# Designing a minibinder against a gene transfer agent family protein

The target is a gene transfer agent family protein.

Target sequence: MSNRFLGEVDVTVDGKAYKLRFDFNAMCEFEDHSGKDAMQAFEAVEAGKIGIRDLRLLTLACMLRHHPEATLQEAGDLISHDLSAVMKVMRAAAPAAGDGPGTDQGGAEGNAAPGTAA

Starting binder sequence: SEFDRLMREKERIIREIRRLIERLARKFGFSEEFFQVLLMDLRDLDRFLRKKIKRMHRQGYTVGAARRMMQKAVRWNLGVPEKKVRAVLSQ

Here is the predicted structure of the unmutated complex.
């Protein structure tokens, strides 16, 4: 079974098989390793603005669900071998335009009012 | 505190999403594999939100900023417009 919410991509690098998935587990791993915001990193990938170092960390994060022993070097090798597969996993994770929140309803930030209504 | 209330709000939202997933699975006959993936994703979302709300609090972000982060993550999980998610969180 394959669909956008599963978002898995298979890649083979030099005979070794990997399965990538961008999920909230990957977001946790990316934030733990980088100290950076995972959702902003995803947006940077979509915009073509992500640096290779952050892309490598994000790729590693996407490997860890199925490959908990994966290394940063393996992530770099995967990018070098098949950057399109890495980009595919990011696109597969995104909501479709007609289904997703891509249509802006309020922009980036609301006001910084401290409290919330009870 | 405001962040304690936000954390309870998060817990309520996670429970409501679980109920929605269960209802949709019955109505549309999701495969067991797909249903379990959705529940796993929800568990991962809950863990992500718990960790990040606490981190944002420690880092001095406002509760409003943390709420906006939570709304964005929930929207991603559900694939719904941010407006609908914000309305649920505001009730």
């Amino acid at each position: 079974m394959s669909n956008r919410f599963l978002g898995e991509v298979d890649v083979t690098v030099d005979g070794k098989a990997y399965k990538l998935r961008f999920d909230f587990n990957a977001m946790c791993e990316f934030e733990d390793h980088s100290g950076k915001d995972a959702m902003q990193a995803f947006e940077a990938v979509e915009a073509g603005k992500i640096g290779i170092r952050d892309l490598r960390l994000l790729t590693l994060a996407c490997m860890l669900r199925h490959h908990p022993e994966a290394t940063l070097q393996e992530a770099g090798d995967l990018i070098s071998h098949d950057l399109s597969a890495v980009m595919k996993v990011m696109r597969a994770a995104a909501p479709a335009a007609g289904d997703g929140p891509g249509t802006d309803q309020g922009g980036a930030e609301g006001n910084a009012a401290p409290g919330t209504a009870a | 505190s405001e962040f304690d209330r936000l954390m309870r709000e998060k817990e309520r939202i996670i429970r409501e999403i679980r109920r929605l997933i269960e209802r949709l699975a019955r109505k549309f006959g999701f495969s067991e594999e797909f249903f379990q993936v959705l529940l796993m994703d929800l568990r991962d979302l809950d863990r992500f939100l718990r960790k990040k709300i606490k981190r944002m609090h420690r880092q001095g972000y406002t509760v409003g900023a943390a709420r906006r982060m939570m709304q964005k993550a929930v929207r991603w999980n559900l694939g719904v417009p941010e407006k609908k998610v914000r309305a649920v969180l505001s009730q």

All complexes described here are computed, and every effect on binding is a prediction rather than a measurement.

## The helical face and its margins

Trial 1. What happens when the binder changes aspartate 44 to asparagine, valine 63 to lysine and arginine 68 to tyrosine?

Prediction: The set is predicted to be severely damaging, and the binder can no longer be placed reliably. Only Asp44 had steady contacts, lying against target Phe24 and Asn25 and pairing with target Arg65. Neutral asparagine cannot keep that salt bridge, a possible cause.

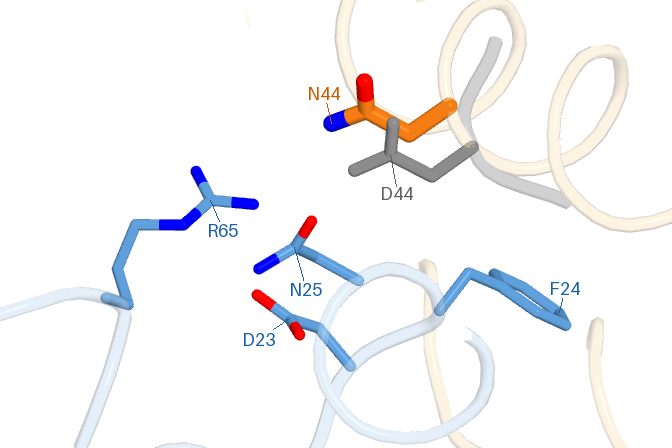
Binder aspartate 44 (gray) to asparagine (orange), with target Asp23, Phe24, Asn25 and Arg65 (blue). Dashes in these pictures mark polar contacts in a single prediction; some don't hold up in repeat predictions, and the text doesn't count them.

Trial 2. What about aspartate 41 to histidine, lysine 72 to tyrosine, arginine 75 to leucine and lysine 83 to histidine?

Prediction: Predicted binding is greatly reduced, with no dependable complex. In the starting binder, Asp41 pairs with target Arg21 and Lys72 with target Glu43, so losing complementary charges may be responsible.

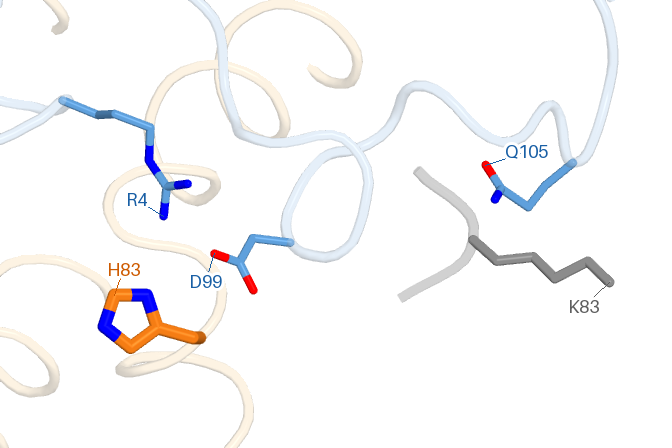
Binder lysine 83 to histidine, overlaid on the earlier pose, with target Arg4, Asp99 and Gln105.

Trial 3. How does the binder fare with phenylalanine 34 to serine and lysine 52 to phenylalanine?

Prediction: This pair is expected to be highly damaging, leaving the binding position uncertain. It removes a ring resting on target Phe5 and salt bridges to target Glu31 and Asp37. Either loss could matter.

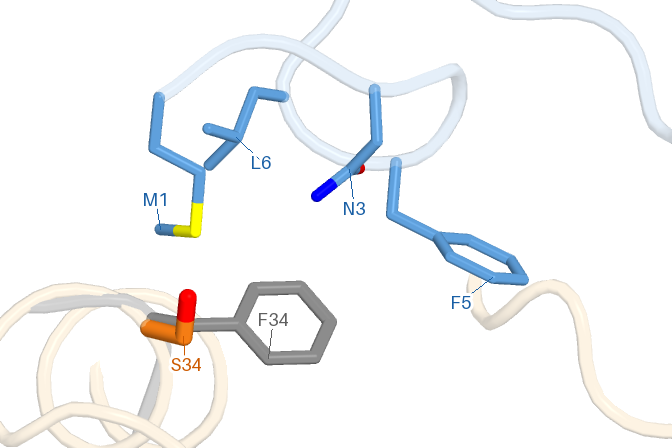
Binder phenylalanine 34 to serine, overlaid on the earlier pose, with target Phe5 and Leu6.

Trial 4. What follows from arginine 68 to glutamine and lysine 83 to threonine?

Prediction: Both are predicted to be tolerated, and the start remains the best design so far. Neither original residue steadily touches the target. The binder shifts, its Thr83 grazes target Pro95 and Ala96, and its Trp76 leaves target Ala93.

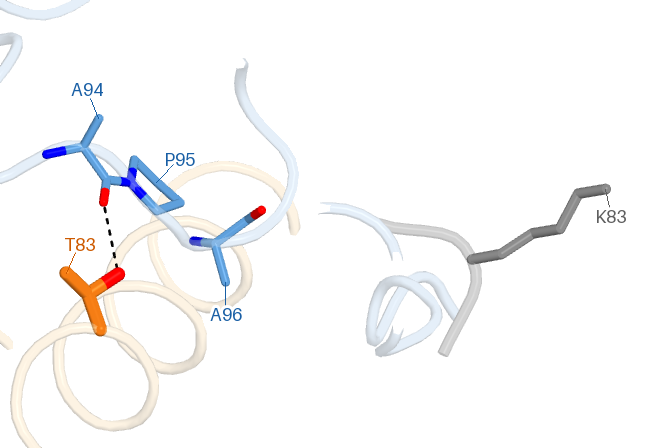
Binder lysine 83 to threonine in the new pose, with target Ala94, Pro95 and Ala96.

Trial 5. What comes of valine 37 to glutamate, phenylalanine 48 to tyrosine, tyrosine 61 to tryptophan and glycine 79 to alanine?

Prediction: Predicted binding is improved, and all four substitutions carry forward. Binder Glu37 stays against target Leu6 and adds a salt bridge to target Arg21. Binder Tyr48 keeps most of the old ring's packing and gains a hydrogen bond to target Glu31. The binder's larger Trp61 reaches target Ala112 through Pro114, and its Ala79 meets target Pro95. Each could contribute, but none is tested alone.

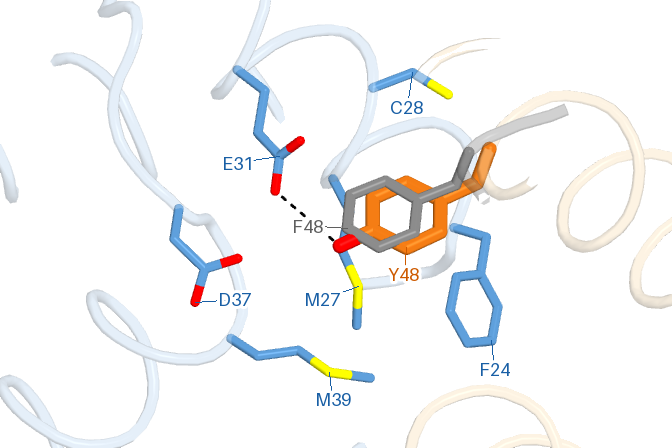
Binder phenylalanine 48 to tyrosine, with target Phe24, Met27, Cys28 and Glu31.

## Around target Phe24 and Glu31

Trial 6. How does this design respond to leucine 45 to aspartate, lysine 52 to leucine and asparagine 77 to glutamine?

Prediction: Modelled binding is sharply reduced, and no convincing arrangement emerges. Binder Leu45 lay against target Phe24, where a carboxylate would probably be costly to bury. Leucine at binder position 52 also cannot pair with target Glu31 and Asp37.

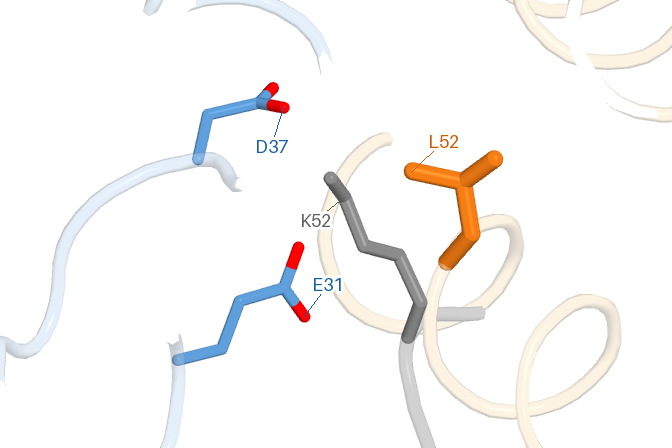
Binder lysine 52 to leucine, with target Glu31 and Asp37.

Trial 7. What about tyrosine 48 to tryptophan, tryptophan 76 to isoleucine and lysine 83 to glutamate?

Prediction: Together they are predicted to be very damaging, and the new contacts cannot be trusted. Binder Trp76 spanned target Phe22, Phe24, Met27, Met39, Phe42 and Pro95, a surface isoleucine is probably too small to cover. Also at risk are the hydrogen bonds from binder Tyr48 to target Glu31 and from binder Lys83 to the target backbone.

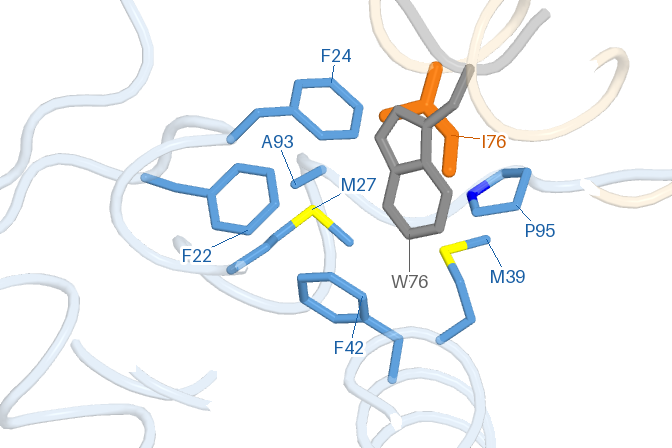
Binder tryptophan 76 to isoleucine, with target Phe22, Phe24, Met27, Met39 and Phe42.

Trial 8. What is the effect of methionine 40 to aspartate, arginine 47 to tryptophan and lysine 52 to threonine?

Prediction: Computed binding falls steeply, with no clear placement. Binder Met40 had rested on target Arg65, and binder Arg47 had hydrogen-bonded to target Asn25. Losing these contacts may add to the cost of removing binder Lys52 from its acidic partners.

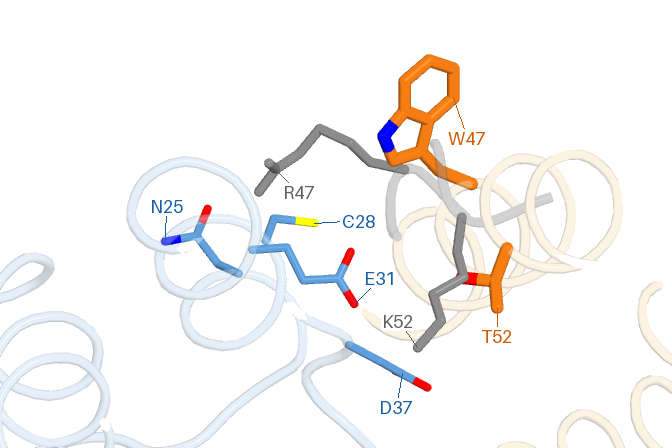
Binder arginine 47 to tryptophan and lysine 52 to threonine, with target Asn25, Cys28, Glu31 and Asp37.

Trial 9. Where do glutamate 37 to aspartate, lysine 52 to aspartate, arginine 55 to valine and alanine 87 to leucine lead?

Prediction: The combination is predicted to be strongly damaging and yields no reliable complex. Binder Lys52 and Arg55 together engaged target Glu31, Asp32 and Asp37. Removing both positive charges and adding a negative one plausibly turns attraction into repulsion.

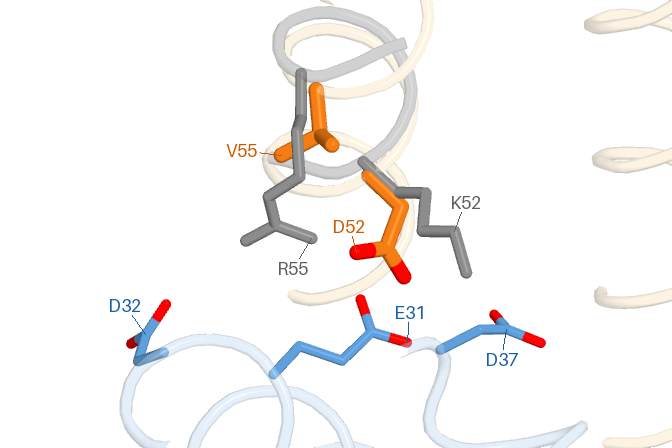
Binder lysine 52 to aspartate and arginine 55 to valine, overlaid on the earlier pose, with target Glu31, Asp32 and Asp37.

Trial 10. What happens with aspartate 44 to arginine, tyrosine 48 to asparagine and tryptophan 76 to tyrosine?

Prediction: Predicted binding is heavily reduced, and the docking is unresolved. Two aromatic side chains that covered target Phe24 and Met27 shrink, while the partner of target Arg65 turns positive. Poorer packing and repulsion are both reasonable explanations.

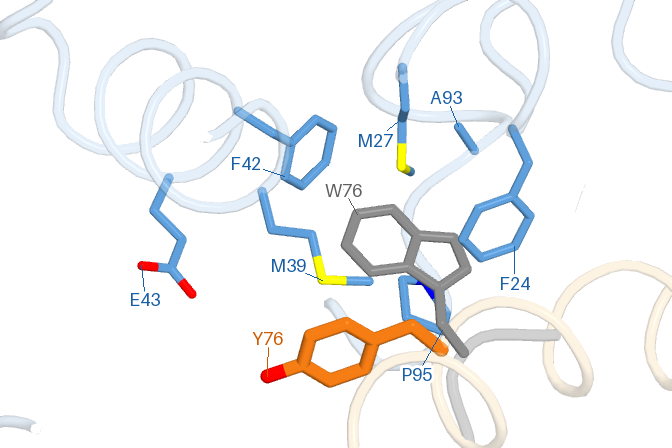
Binder tryptophan 76 to tyrosine, overlaid on the earlier pose, with target Phe24, Met27, Met39 and Phe42.

Trial 11. What about phenylalanine 34 to valine and leucine 45 to valine?

Prediction: The pair is predicted to be severely damaging, with no credible bound structure. Binder Phe34 only brushed target Leu6, whereas binder Leu45 sat against target Phe24. Valine is shorter and less suited to helices, so the binder's own fold may suffer along with the interface.

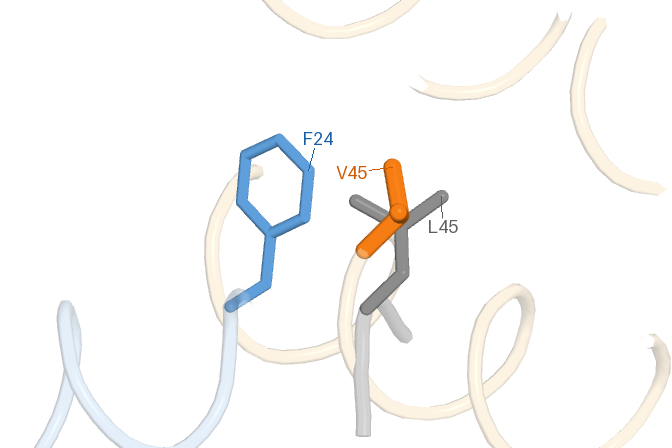
Binder leucine 45 to valine, with target Phe24.

Trial 12. How do lysine 52 to histidine, tryptophan 61 to valine and valine 88 to arginine fare?

Prediction: Expected binding is much reduced, and the binder's position is undefined. Mostly neutral histidine is probably a poor partner for target Glu31 and Asp37, and valine lacks the ring that met target Ala112 through Pro114. The trial 5 design remains the best design so far.

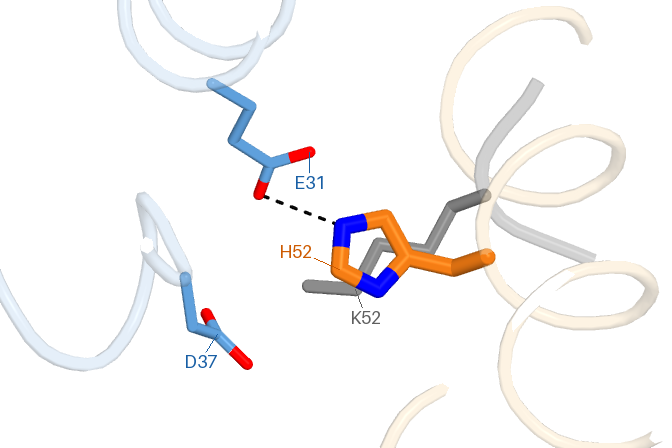
Binder lysine 52 to histidine, with target Glu31 and Asp37.

## The target's N-terminal loop

Trial 13. What results from lysine 84 to leucine and alanine 87 to phenylalanine?

Prediction: The pair is predicted to be advantageous and is carried forward. The binder shifts, and its position 84 trades contact with target Leu6 for target Phe5, shedding a like charge near target Arg21. Binder Phe87 offers target Phe5 a ring where alanine offered a methyl group. Fuller hydrophobic packing may explain the gain.

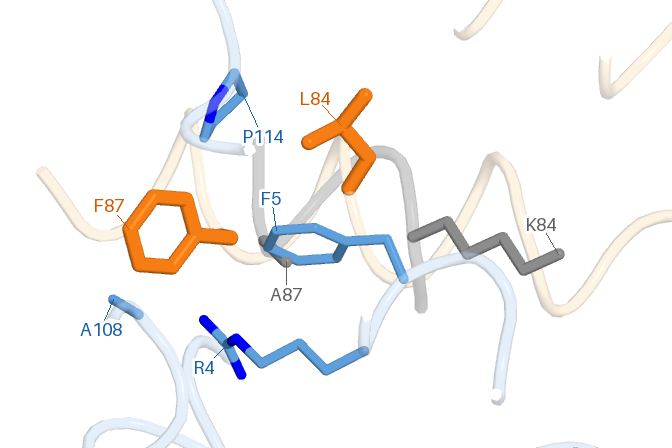
Binder lysine 84 to leucine and alanine 87 to phenylalanine in the new pose, with target Arg4 and Phe5.

Trial 14. What follows from asparagine 77 to histidine and leucine 84 to lysine?

Prediction: Predicted binding is reduced. Binder His77 touches target Phe24 as asparagine did, but the binder moves, and its positions 84 and 87 both leave target Phe5. That loss may outweigh a new salt bridge between binder Glu33 and target Arg4.

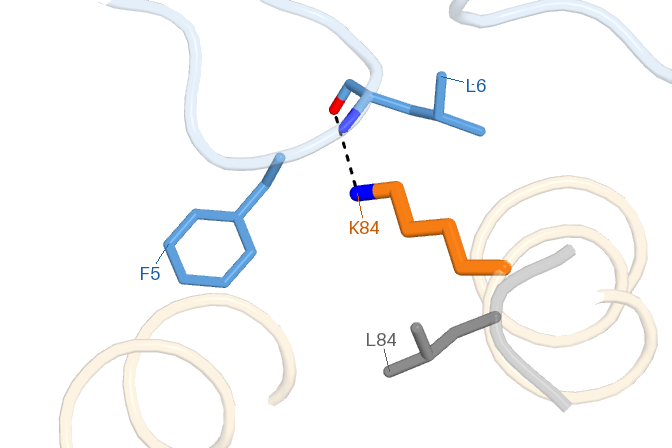
Binder leucine 84 to lysine in the new pose, with target Phe5 and Leu6.

Trial 15. What if valine 63 to alanine accompanies asparagine 77 to histidine and leucine 84 to lysine?

Prediction: This set is also predicted to be damaging. Binder position 63 has no lasting target contact either way. In the shifted complex, binder Lys84 sits near the like-charged target Arg21 and binder Phe34 leaves target Leu6, though neither is established as the cause.

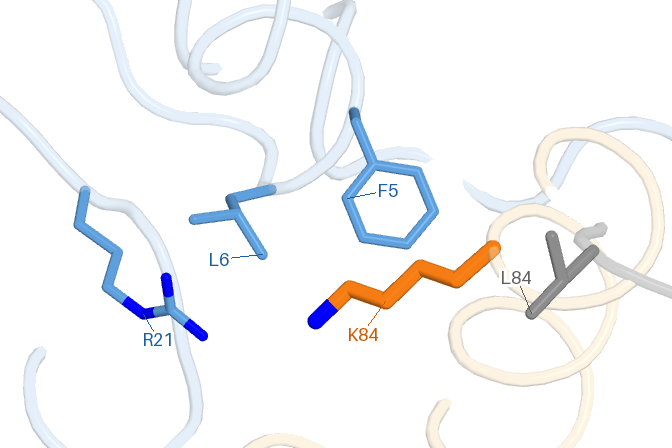
Binder leucine 84 to lysine in the new pose, with target Phe5, Leu6 and Arg21.

Trial 16. What if proline 81 to leucine accompanies asparagine 77 to histidine and leucine 84 to lysine?

Prediction: Predicted binding is improved, and all three substitutions enter the best design so far. Only Leu81 separates this binder from that of trial 14, yet it has no steady target contact, so direct contacts do not explain its effect. Replacing proline may relax the third helix and reseat the binder, whose Glu33 and Glu37 now meet target Phe5. The gain comes even with binder Lys84 near target Arg21 and binder Phe34 away from target Leu6.

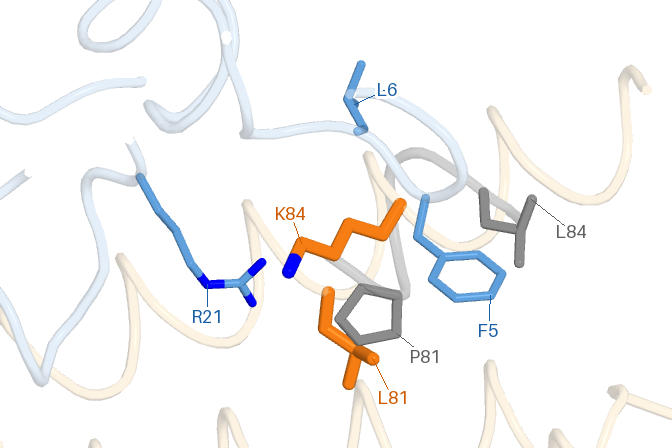
Binder leucine 84 to lysine and proline 81 to leucine in the new pose, with target Phe5, Leu6 and Arg21.

## The binder's connecting loop and third helix

Trial 17. What comes of leucine 45 to phenylalanine and tryptophan 61 to tyrosine?

Prediction: Modelled binding is essentially unchanged, and neither substitution is kept. Binder Phe45 preserves hydrophobic contact with target Phe24, while binder Tyr61 meets target Asn111 in place of Ala112 through Pro114.

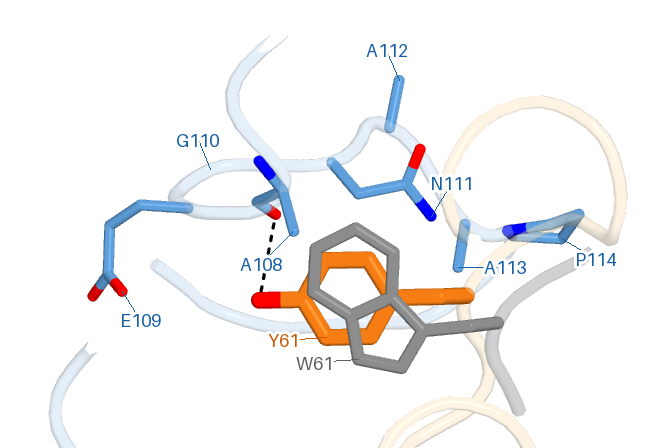
Binder tryptophan 61 to tyrosine, with target Asn111, Ala112, Ala113 and Pro114.

Trial 18. What about arginine 5 to glutamate with tryptophan 61 to tyrosine?

Prediction: The pair is predicted to be tolerated but is not carried forward. Neither new residue steadily touches the target, suggesting that the contacts of binder Trp61 are dispensable, although a new salt bridge from binder Arg55 to target Asp32 may compensate.

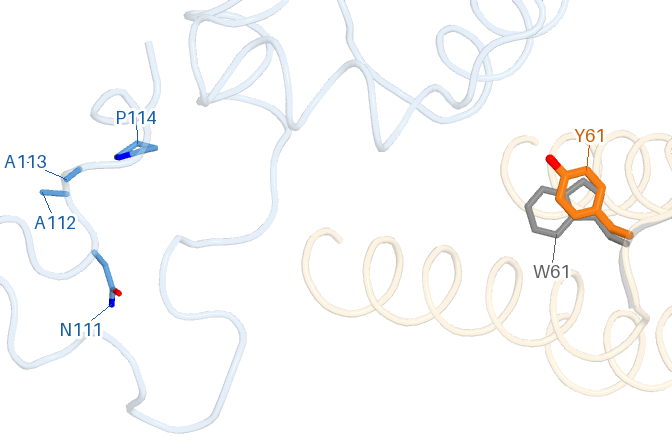
Binder tryptophan 61 to tyrosine, with target Asn111 through Pro114.

Trial 19. What is the effect of alanine 73 to valine, alanine 79 to serine and phenylalanine 87 to leucine?

Prediction: Predicted binding is reduced, so the set is dropped. Binder Val73 and Ser79 retain contact with target Phe24 and Pro95, respectively. However, binder Leu87 loses target Phe5 and Leu6, and binder Trp76 loses target Met27, which may account for the decline.

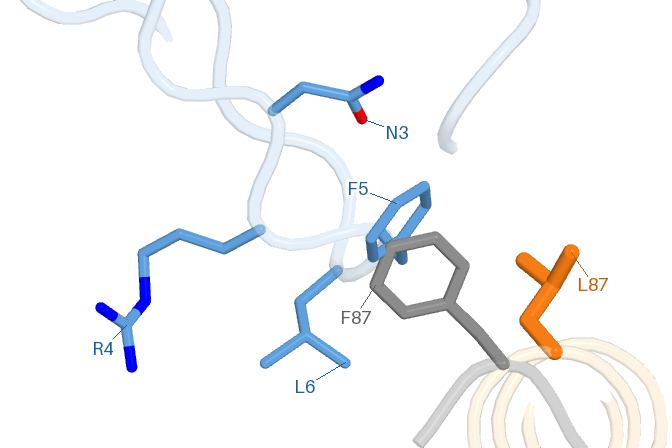
Binder phenylalanine 87 to leucine, with target Asn3, Arg4, Phe5 and Leu6.

## The whole interface

The overall best design comes from trial 16, with predicted binding greatly improved over the start. It carries valine 37 to glutamate, phenylalanine 48 to tyrosine, tyrosine 61 to tryptophan, asparagine 77 to histidine, glycine 79 to alanine, proline 81 to leucine and alanine 87 to phenylalanine.

Final binder sequence: SEFDRLMREKERIIREIRRLIERLARKFGFSEEFFQELLMDLRDLDRYLRKKIKRMHRQGWTVGAARRMMQKAVRWHLAVLEKKVRFVLSQ

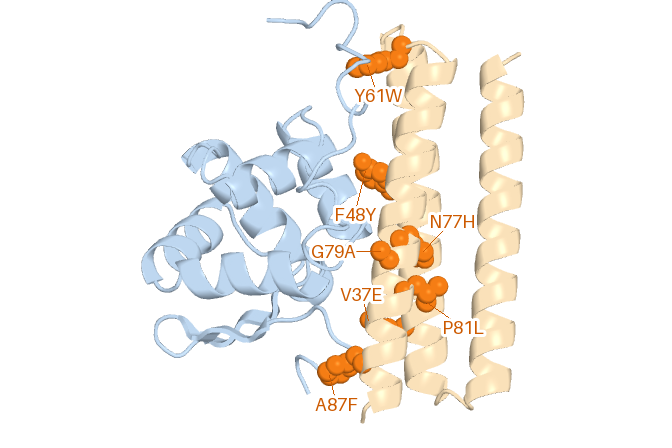
The final complex, with the target pale blue, the binder pale orange and side chains that differ from the start as orange spheres.

The predictions favor an aromatic center, with binder Tyr48 and Trp76 covering the surface around target Phe24 and Met27, supported by leucine or phenylalanine at binder position 45. Around it they favor complementary charges: binder Lys52 and Arg55 toward the acidic patch at target Glu31, binder Lys72 toward target Glu43, binder Glu37 and Asp41 toward target Arg21, and binder Asp44 toward target Arg65. At the edge, they favor binder Phe87 against target Phe5 and Leu6, and leucine over proline at binder position 81.

Because the substitutions come in groups, most of these preferences are inferences. The predictions argue against shrinking the central hydrophobic side chains, placing a charge at binder position 45 or removing salt-bridge partners, especially binder Lys52, whose replacement always accompanies a large loss in predicted binding.